# Refining a minibinder against an HTH AsnC-type protein

The target is an HTH AsnC-type domain-containing protein, with this sequence: MPKLDNFDLAILAALQDDARATNVEIAERVNLSPSPCLRRIRMLEQAGIIRGYRADIDRRALGLELTVFVAFKVAHHTREHAQAFQQALQDLPEVVGCYMISGHSDFMAEVVVENLAAYEALLTDKLLVLPHVTDIQSNFAIRSVKTGGPLKLPSLKE

The starting binder has 64 residues and two helices: HKLTEEEKEEIYEIKKRILKNNLEQFLEYLKEDGDGEITEEQVEYVEEWFESVLERIAEELEEQ

The site combines a target helix bearing L116, E120, L123, T124, D125 and L128 with a strand running from T134 to F140, plus nearby L66 and I142. The binder's first helix contacts both elements, while its second meets the target helix.

All structures and binding effects here are model predictions, so experiments might show something different. Each variant adds swaps to the reference, the best design so far, which is initially the starting binder. Swaps always name binder residues.

Variant 1. Following I14F/V53N, the complex is predicted to show greatly impaired binding. F14 reaches target V133 as well as T134, and N53 stays against target T124. However, binder I18 loses target T134 and binder Q25 loses target Q137, suggesting a disturbed fit along the strand. The reference stays.

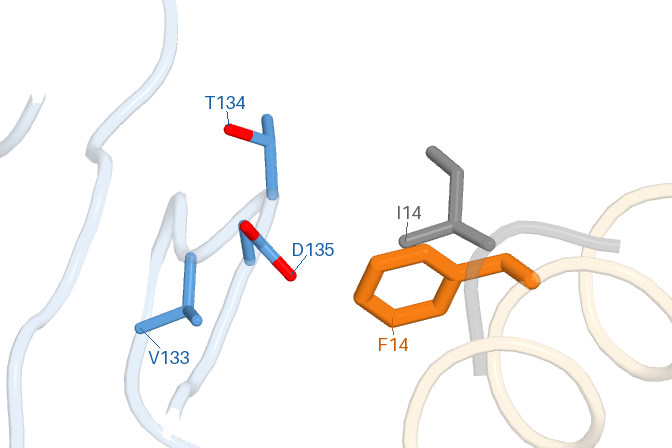
I14F beside target V133, T134 and D135, with the old side chain gray, the new one orange and target residues blue. The close-ups each come from a single predicted structure, whose polar contacts are dashed; a bond that most other predictions lack is treated as absent in the text.

Variant 2. For K15I/R56S, the predicted change in binding is a large decrease. In the reference, K15 grazes target L128 and V129, and R56 forms a salt bridge with target D125. Both positive charges disappear, but the variant cannot be placed reliably, leaving the cause uncertain. Neither swap is kept.

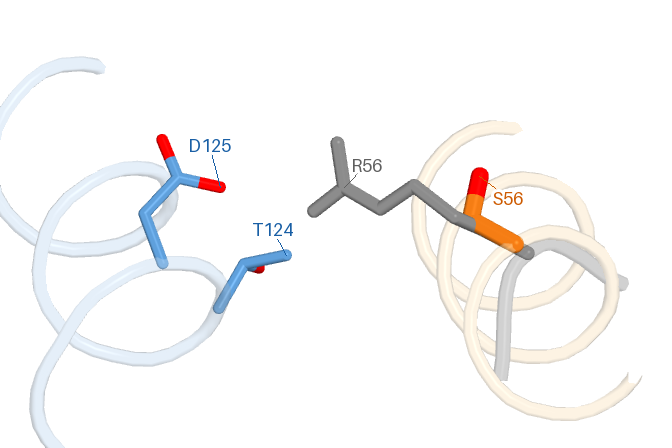
R56S near target T124 and D125, with the variant overlaid on the reference pose.

Variant 3. With R56Q/E59R, modelled target engagement is comparable to the reference. Q56 gives up the salt bridge to target D125 and only brushes T124, while position 59 makes no lasting contact in either form. The bridge seems dispensable here. The reference is unchanged.

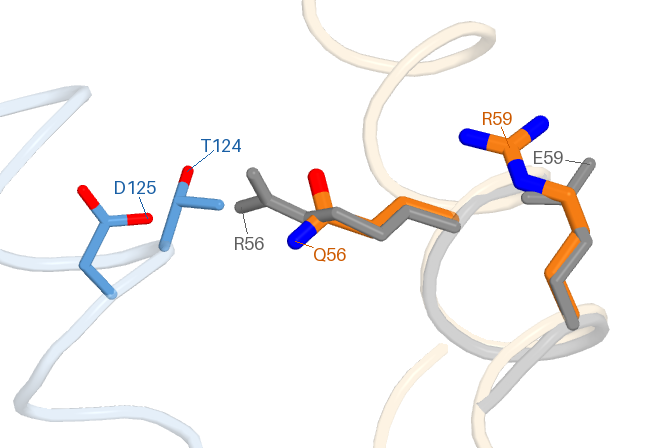
R56Q/E59R with target T124 and D125.

Variant 4. Once V53S/R56Q/E62A is introduced, the binder is expected to bind about as before. S53 still rests on target T124 and adds a hydrogen bond to it. Q56 trades the salt bridge with target D125 for a hydrogen bond, and position 62 stays off the interface. These swaps are not carried forward.

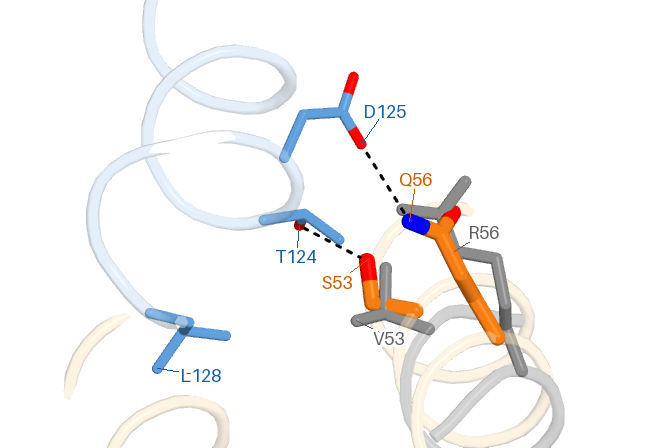
V53S/R56Q near target T124, D125 and L128.

Variant 5. Taken as a set, I18L/F26M/Y45S appears in the model to disfavor binding strongly. L18 loses target T134 and I136, so isoleucine's branching may suit the strand better. M26 keeps the ring's partners, while S45 loses the hydrogen bond and packing with target E120. No single swap can be blamed, and all are dropped.

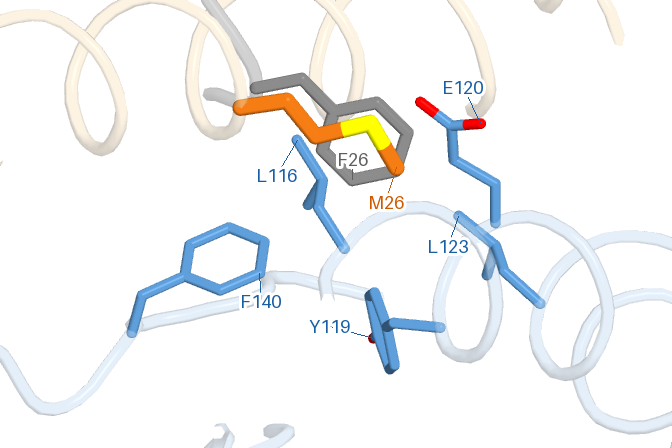
F26M among target L116, Y119, E120, L123 and F140.

Variant 6. Following K15S/R17K/Y45F/V46M, the complex shows much poorer computed binding. Previously, R17 hydrogen-bonds to the backbone of target T134, and Y45 to target E120, while K15 and V46 make little contact. Phenylalanine lacks tyrosine's hydroxyl, but without a dependable pose the cause remains open. The reference stands.

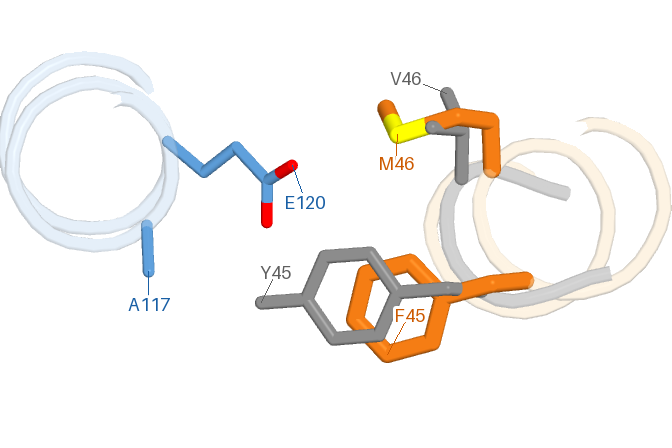
Y45F/V46M near target A117 and E120.

Variant 7. For Y29F/L30T/E32R, the predicted change is a steep fall in binding. In the reference, Y29 lies on a hydrophobic patch of target L66, L116, F140 and I142, with L30 and E32 at its edges. The swaps may disrupt this cluster, although the variant's placement is too uncertain to tell. They are discarded.

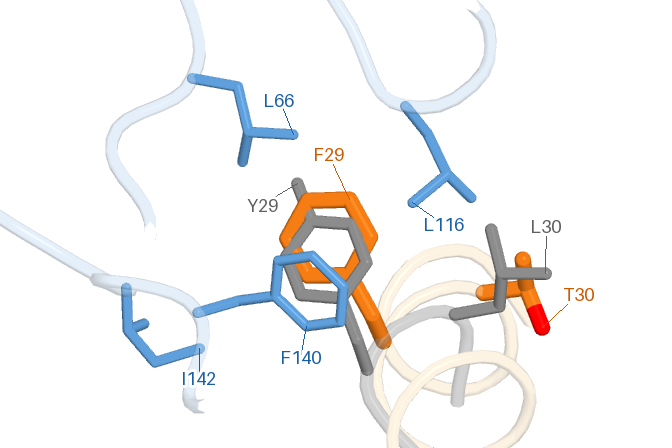
Y29F/L30T with target L66, L116, F140 and I142.

Variant 8. With E37K/Y45H, modelled engagement improves on the reference. H45 packs against target E120 and hydrogen-bonds to it, as tyrosine does, and loop position 37 has no stable contact before or after. The contacts do not explain the gain. This variant becomes the reference.

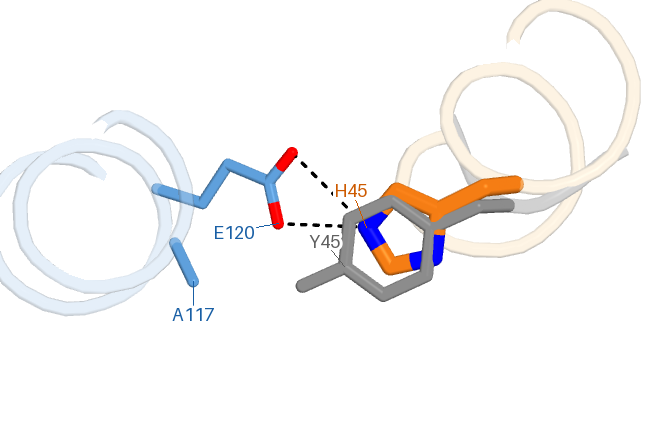
Y45H beside target A117 and E120.

Variant 9. Once Y29F/V53L is in place, the binder is expected to bind far more loosely. F29 retains tyrosine's partners, and L53 reaches target L128 in addition to T124. Extra contact is thus no guarantee of improvement: the missing hydroxyl or the added bulk at 53 may be costly. Both swaps are dropped.

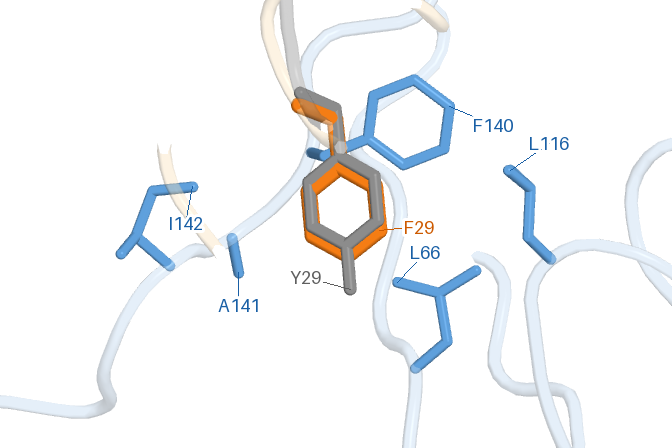
Y29F among target L66, L116, F140, A141 and I142.

Variant 10. Taken as a pair, H45M/V46A appears to disfavor binding in the prediction. M45 loses histidine's contacts with target E120, and A46 loses valine's light touch there. Binder F26 also comes away from target L116, so the effect may extend beyond the swapped positions. The reference holds.

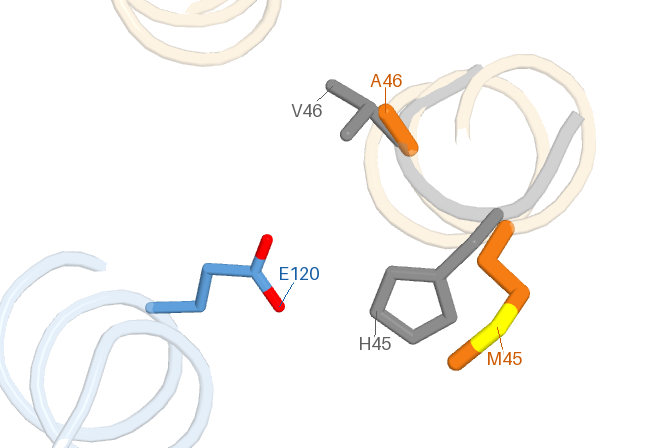
H45M/V46A near target E120.

Variant 11. Following N21Q/L23K/I57V, the complex is predicted to show improved binding. The longer Q21 skims target I136 and Q137 as well as D135. Position 23 remains out of contact, and V57, like isoleucine, only grazes target L128. Binder K15 now settles against that leucine. These modest shifts identify no single cause, and all three swaps enter the reference.

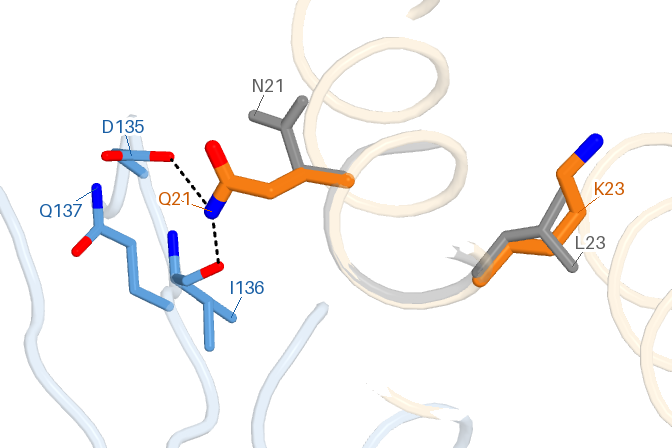
N21Q/L23K with target D135, I136 and Q137.

Variant 12. For Q25T/Y29I/H45K, the computed change in binding is a decrease. T25 touches target F140 but gives up Q137 and S138, including a backbone hydrogen bond. I29 loses target L66 and I142, and K45 loses target E120. The shorter side chains at 25 and 29 plausibly cover the site less well. None is retained.

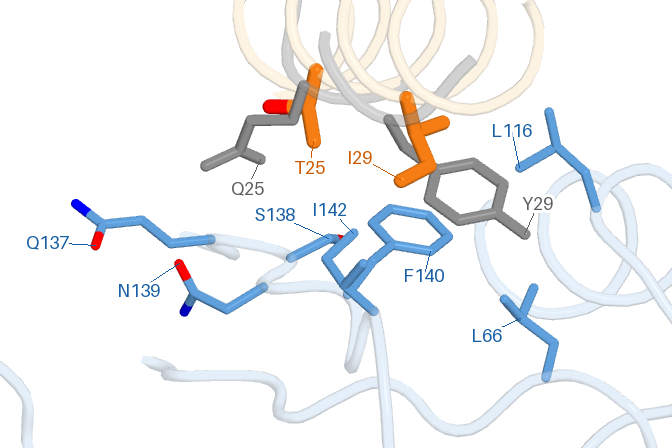
Q25T/Y29I near target L66, L116, Q137, S138, F140 and I142.

Variant 13. With L19N/Q21I/F26W/Y29H, predicted engagement falls far below the reference. Beforehand, L19 rests on target L128, Q21 skims the strand, and F26 and Y29 share target L116 and F140. Changing polarity and size across this hydrophobic surface may spoil the fit, but no trustworthy pose emerges. The reference remains.

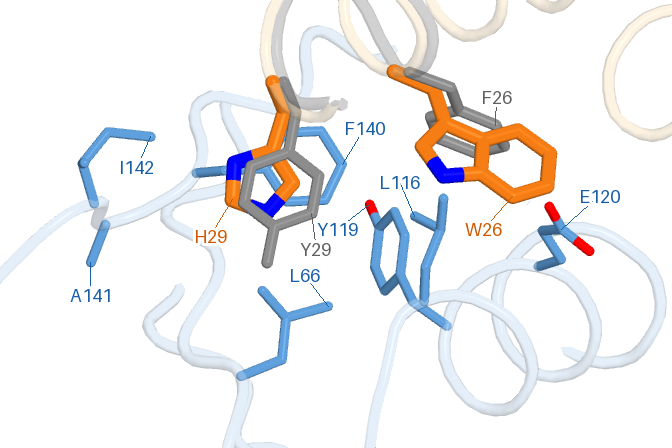
F26W/Y29H overlaid on the reference pose, near target L66, L116, Y119, E120, F140 and I142.

Variant 14. Once Q21K/Y29K/W49Y is introduced, the binder is expected to hold the target much more weakly. K21 gains a salt bridge with target D135, but K29 loses target L66 and I142. Y49 keeps a hydrogen bond to target T124 while losing L123. Lost hydrophobic packing may outweigh the new charge pair. The swaps are set aside.

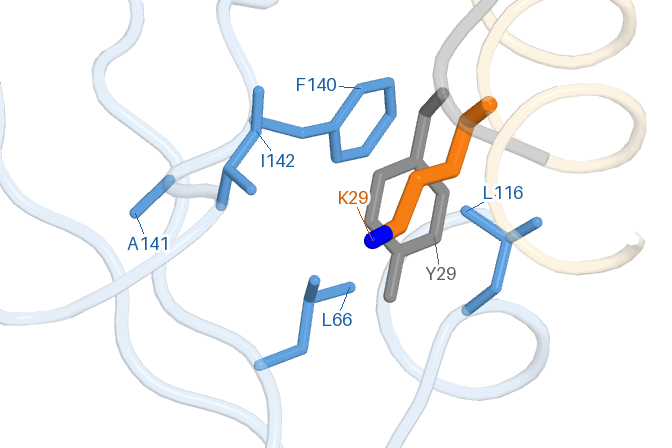
Y29K among target L66, L116, F140, A141 and I142.

Variant 15. Taken together, I14T/F26I/H45S/V53S appears in the model to favor binding. T14 eases off target T134, I26 keeps only target L116 and F140, and S45 releases target E120. Meanwhile, S53 gains a hydrogen bond to target T124, and binder W49 gains one to the backbone of target E120. Smaller side chains may let the helices seat better. Both bonds also occur in variant 4 without a gain, so the combination probably matters. This becomes the reference.

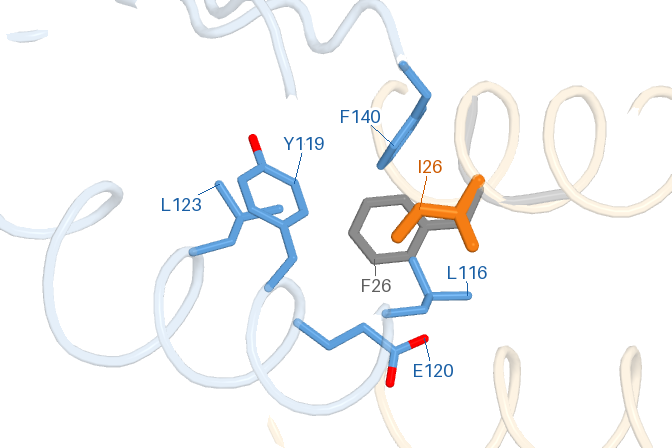
F26I among target L116, Y119, E120, L123 and F140.

Variant 16. Following V46H/S53L, the complex shows severely impaired binding in the model. H46 turns a faint contact with target E120 into a hydrogen bond. However, L53 cannot make serine's bond to target T124, and binder W49 loses its bonds to both target residues. As in variant 9, leucine may be too bulky here. Neither swap is kept.

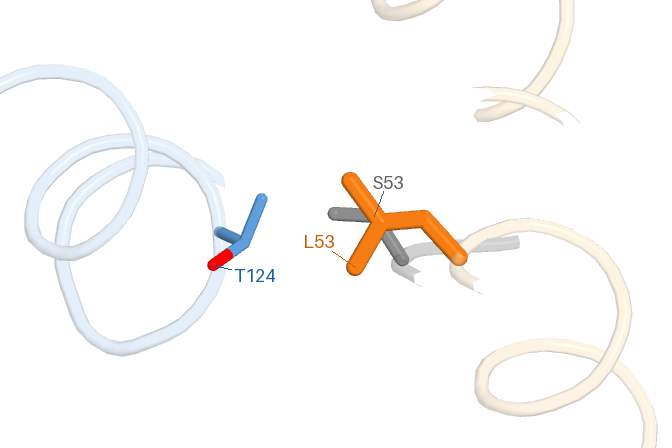
S53L beside target T124.

Variant 17. For E6K/E32A/R56Q, the predicted change in binding is essentially none. Position 6 stays out of contact, A32 loosens the packing against target I142, and Q56 replaces the salt bridge to target D125 with a hydrogen bond. These edge positions seem tolerant. The reference is unchanged.

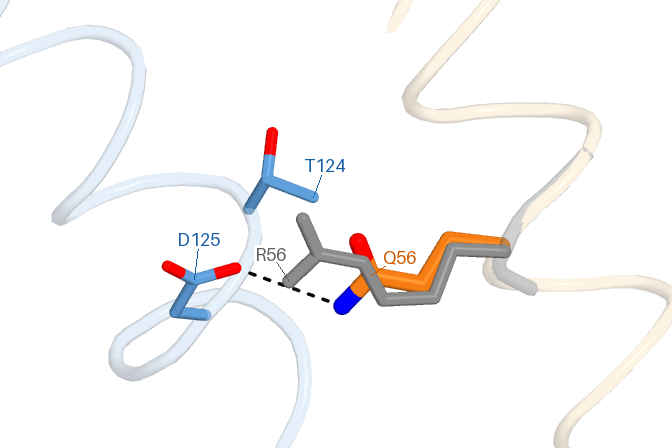
R56Q near target T124 and D125.

Variant 18. With I18E/Q25F, modelled engagement is sharply reduced. In the reference, I18 nestles among target L128, T134, D135 and I136, and Q25 hydrogen-bonds to the backbone of target S138. Burying a charge and removing that bond could both hurt, though no reliable placement confirms this. The swaps are rejected.

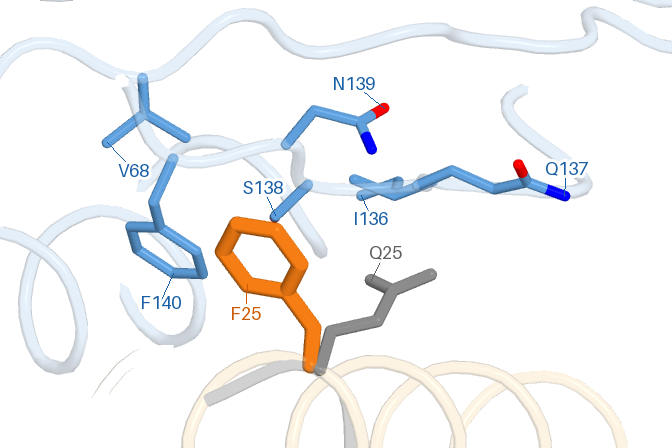
Q25F overlaid on the reference pose, near target V68 and I136 through F140.

The best design overall is variant 15, predicted to bind far better than the start, with a confidently modelled interface. It carries I14T/N21Q/L23K/F26I/E37K/Y45S/V53S/I57V.

Its sequence is: HKLTEEEKEEIYETKKRILKQNKEQILEYLKEDGDGKITEEQVESVEEWFESSLERVAEELEEQ

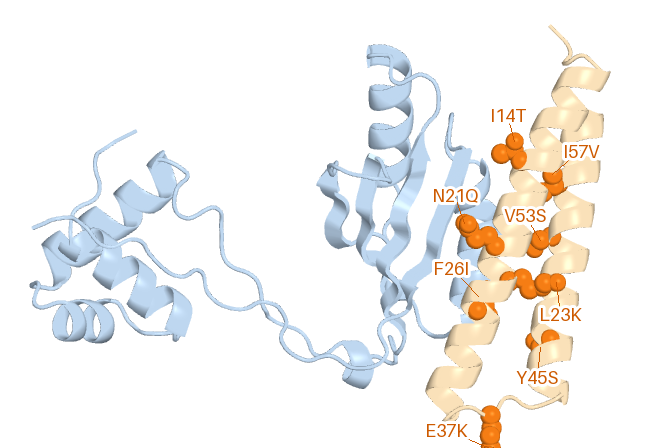
The final complex, with the target pale blue, the binder pale orange and side chains that differ from the start as orange spheres.

Against this target, the predictions favor a first helix with two hydrophobic clusters. Binder I18 and L19 cover target L128, while binder I26, Y29 and L30 cover the patch around target L116 and F140. Between them, the amides of binder Q21, N22 and Q25 hydrogen-bond to the target strand, and binder R17 pairs with target D135. On the second helix, they favor the large aromatic W49 beside a small residue at 53, where serine can bond to target T124. Binder 56 accepts glutamine, and contact between binder 45 and target E120 is dispensable in a suitable context.

The predictions discourage replacing binder I18, Q25 or Y29, or enlarging position 53 beyond valine. Every variant that does so fares worse, although each carries other swaps too. Overall, they favor preserving the hydrophobic clusters and strand hydrogen bonds, with compact side chains around them, over adding bulk for the sake of extra contact.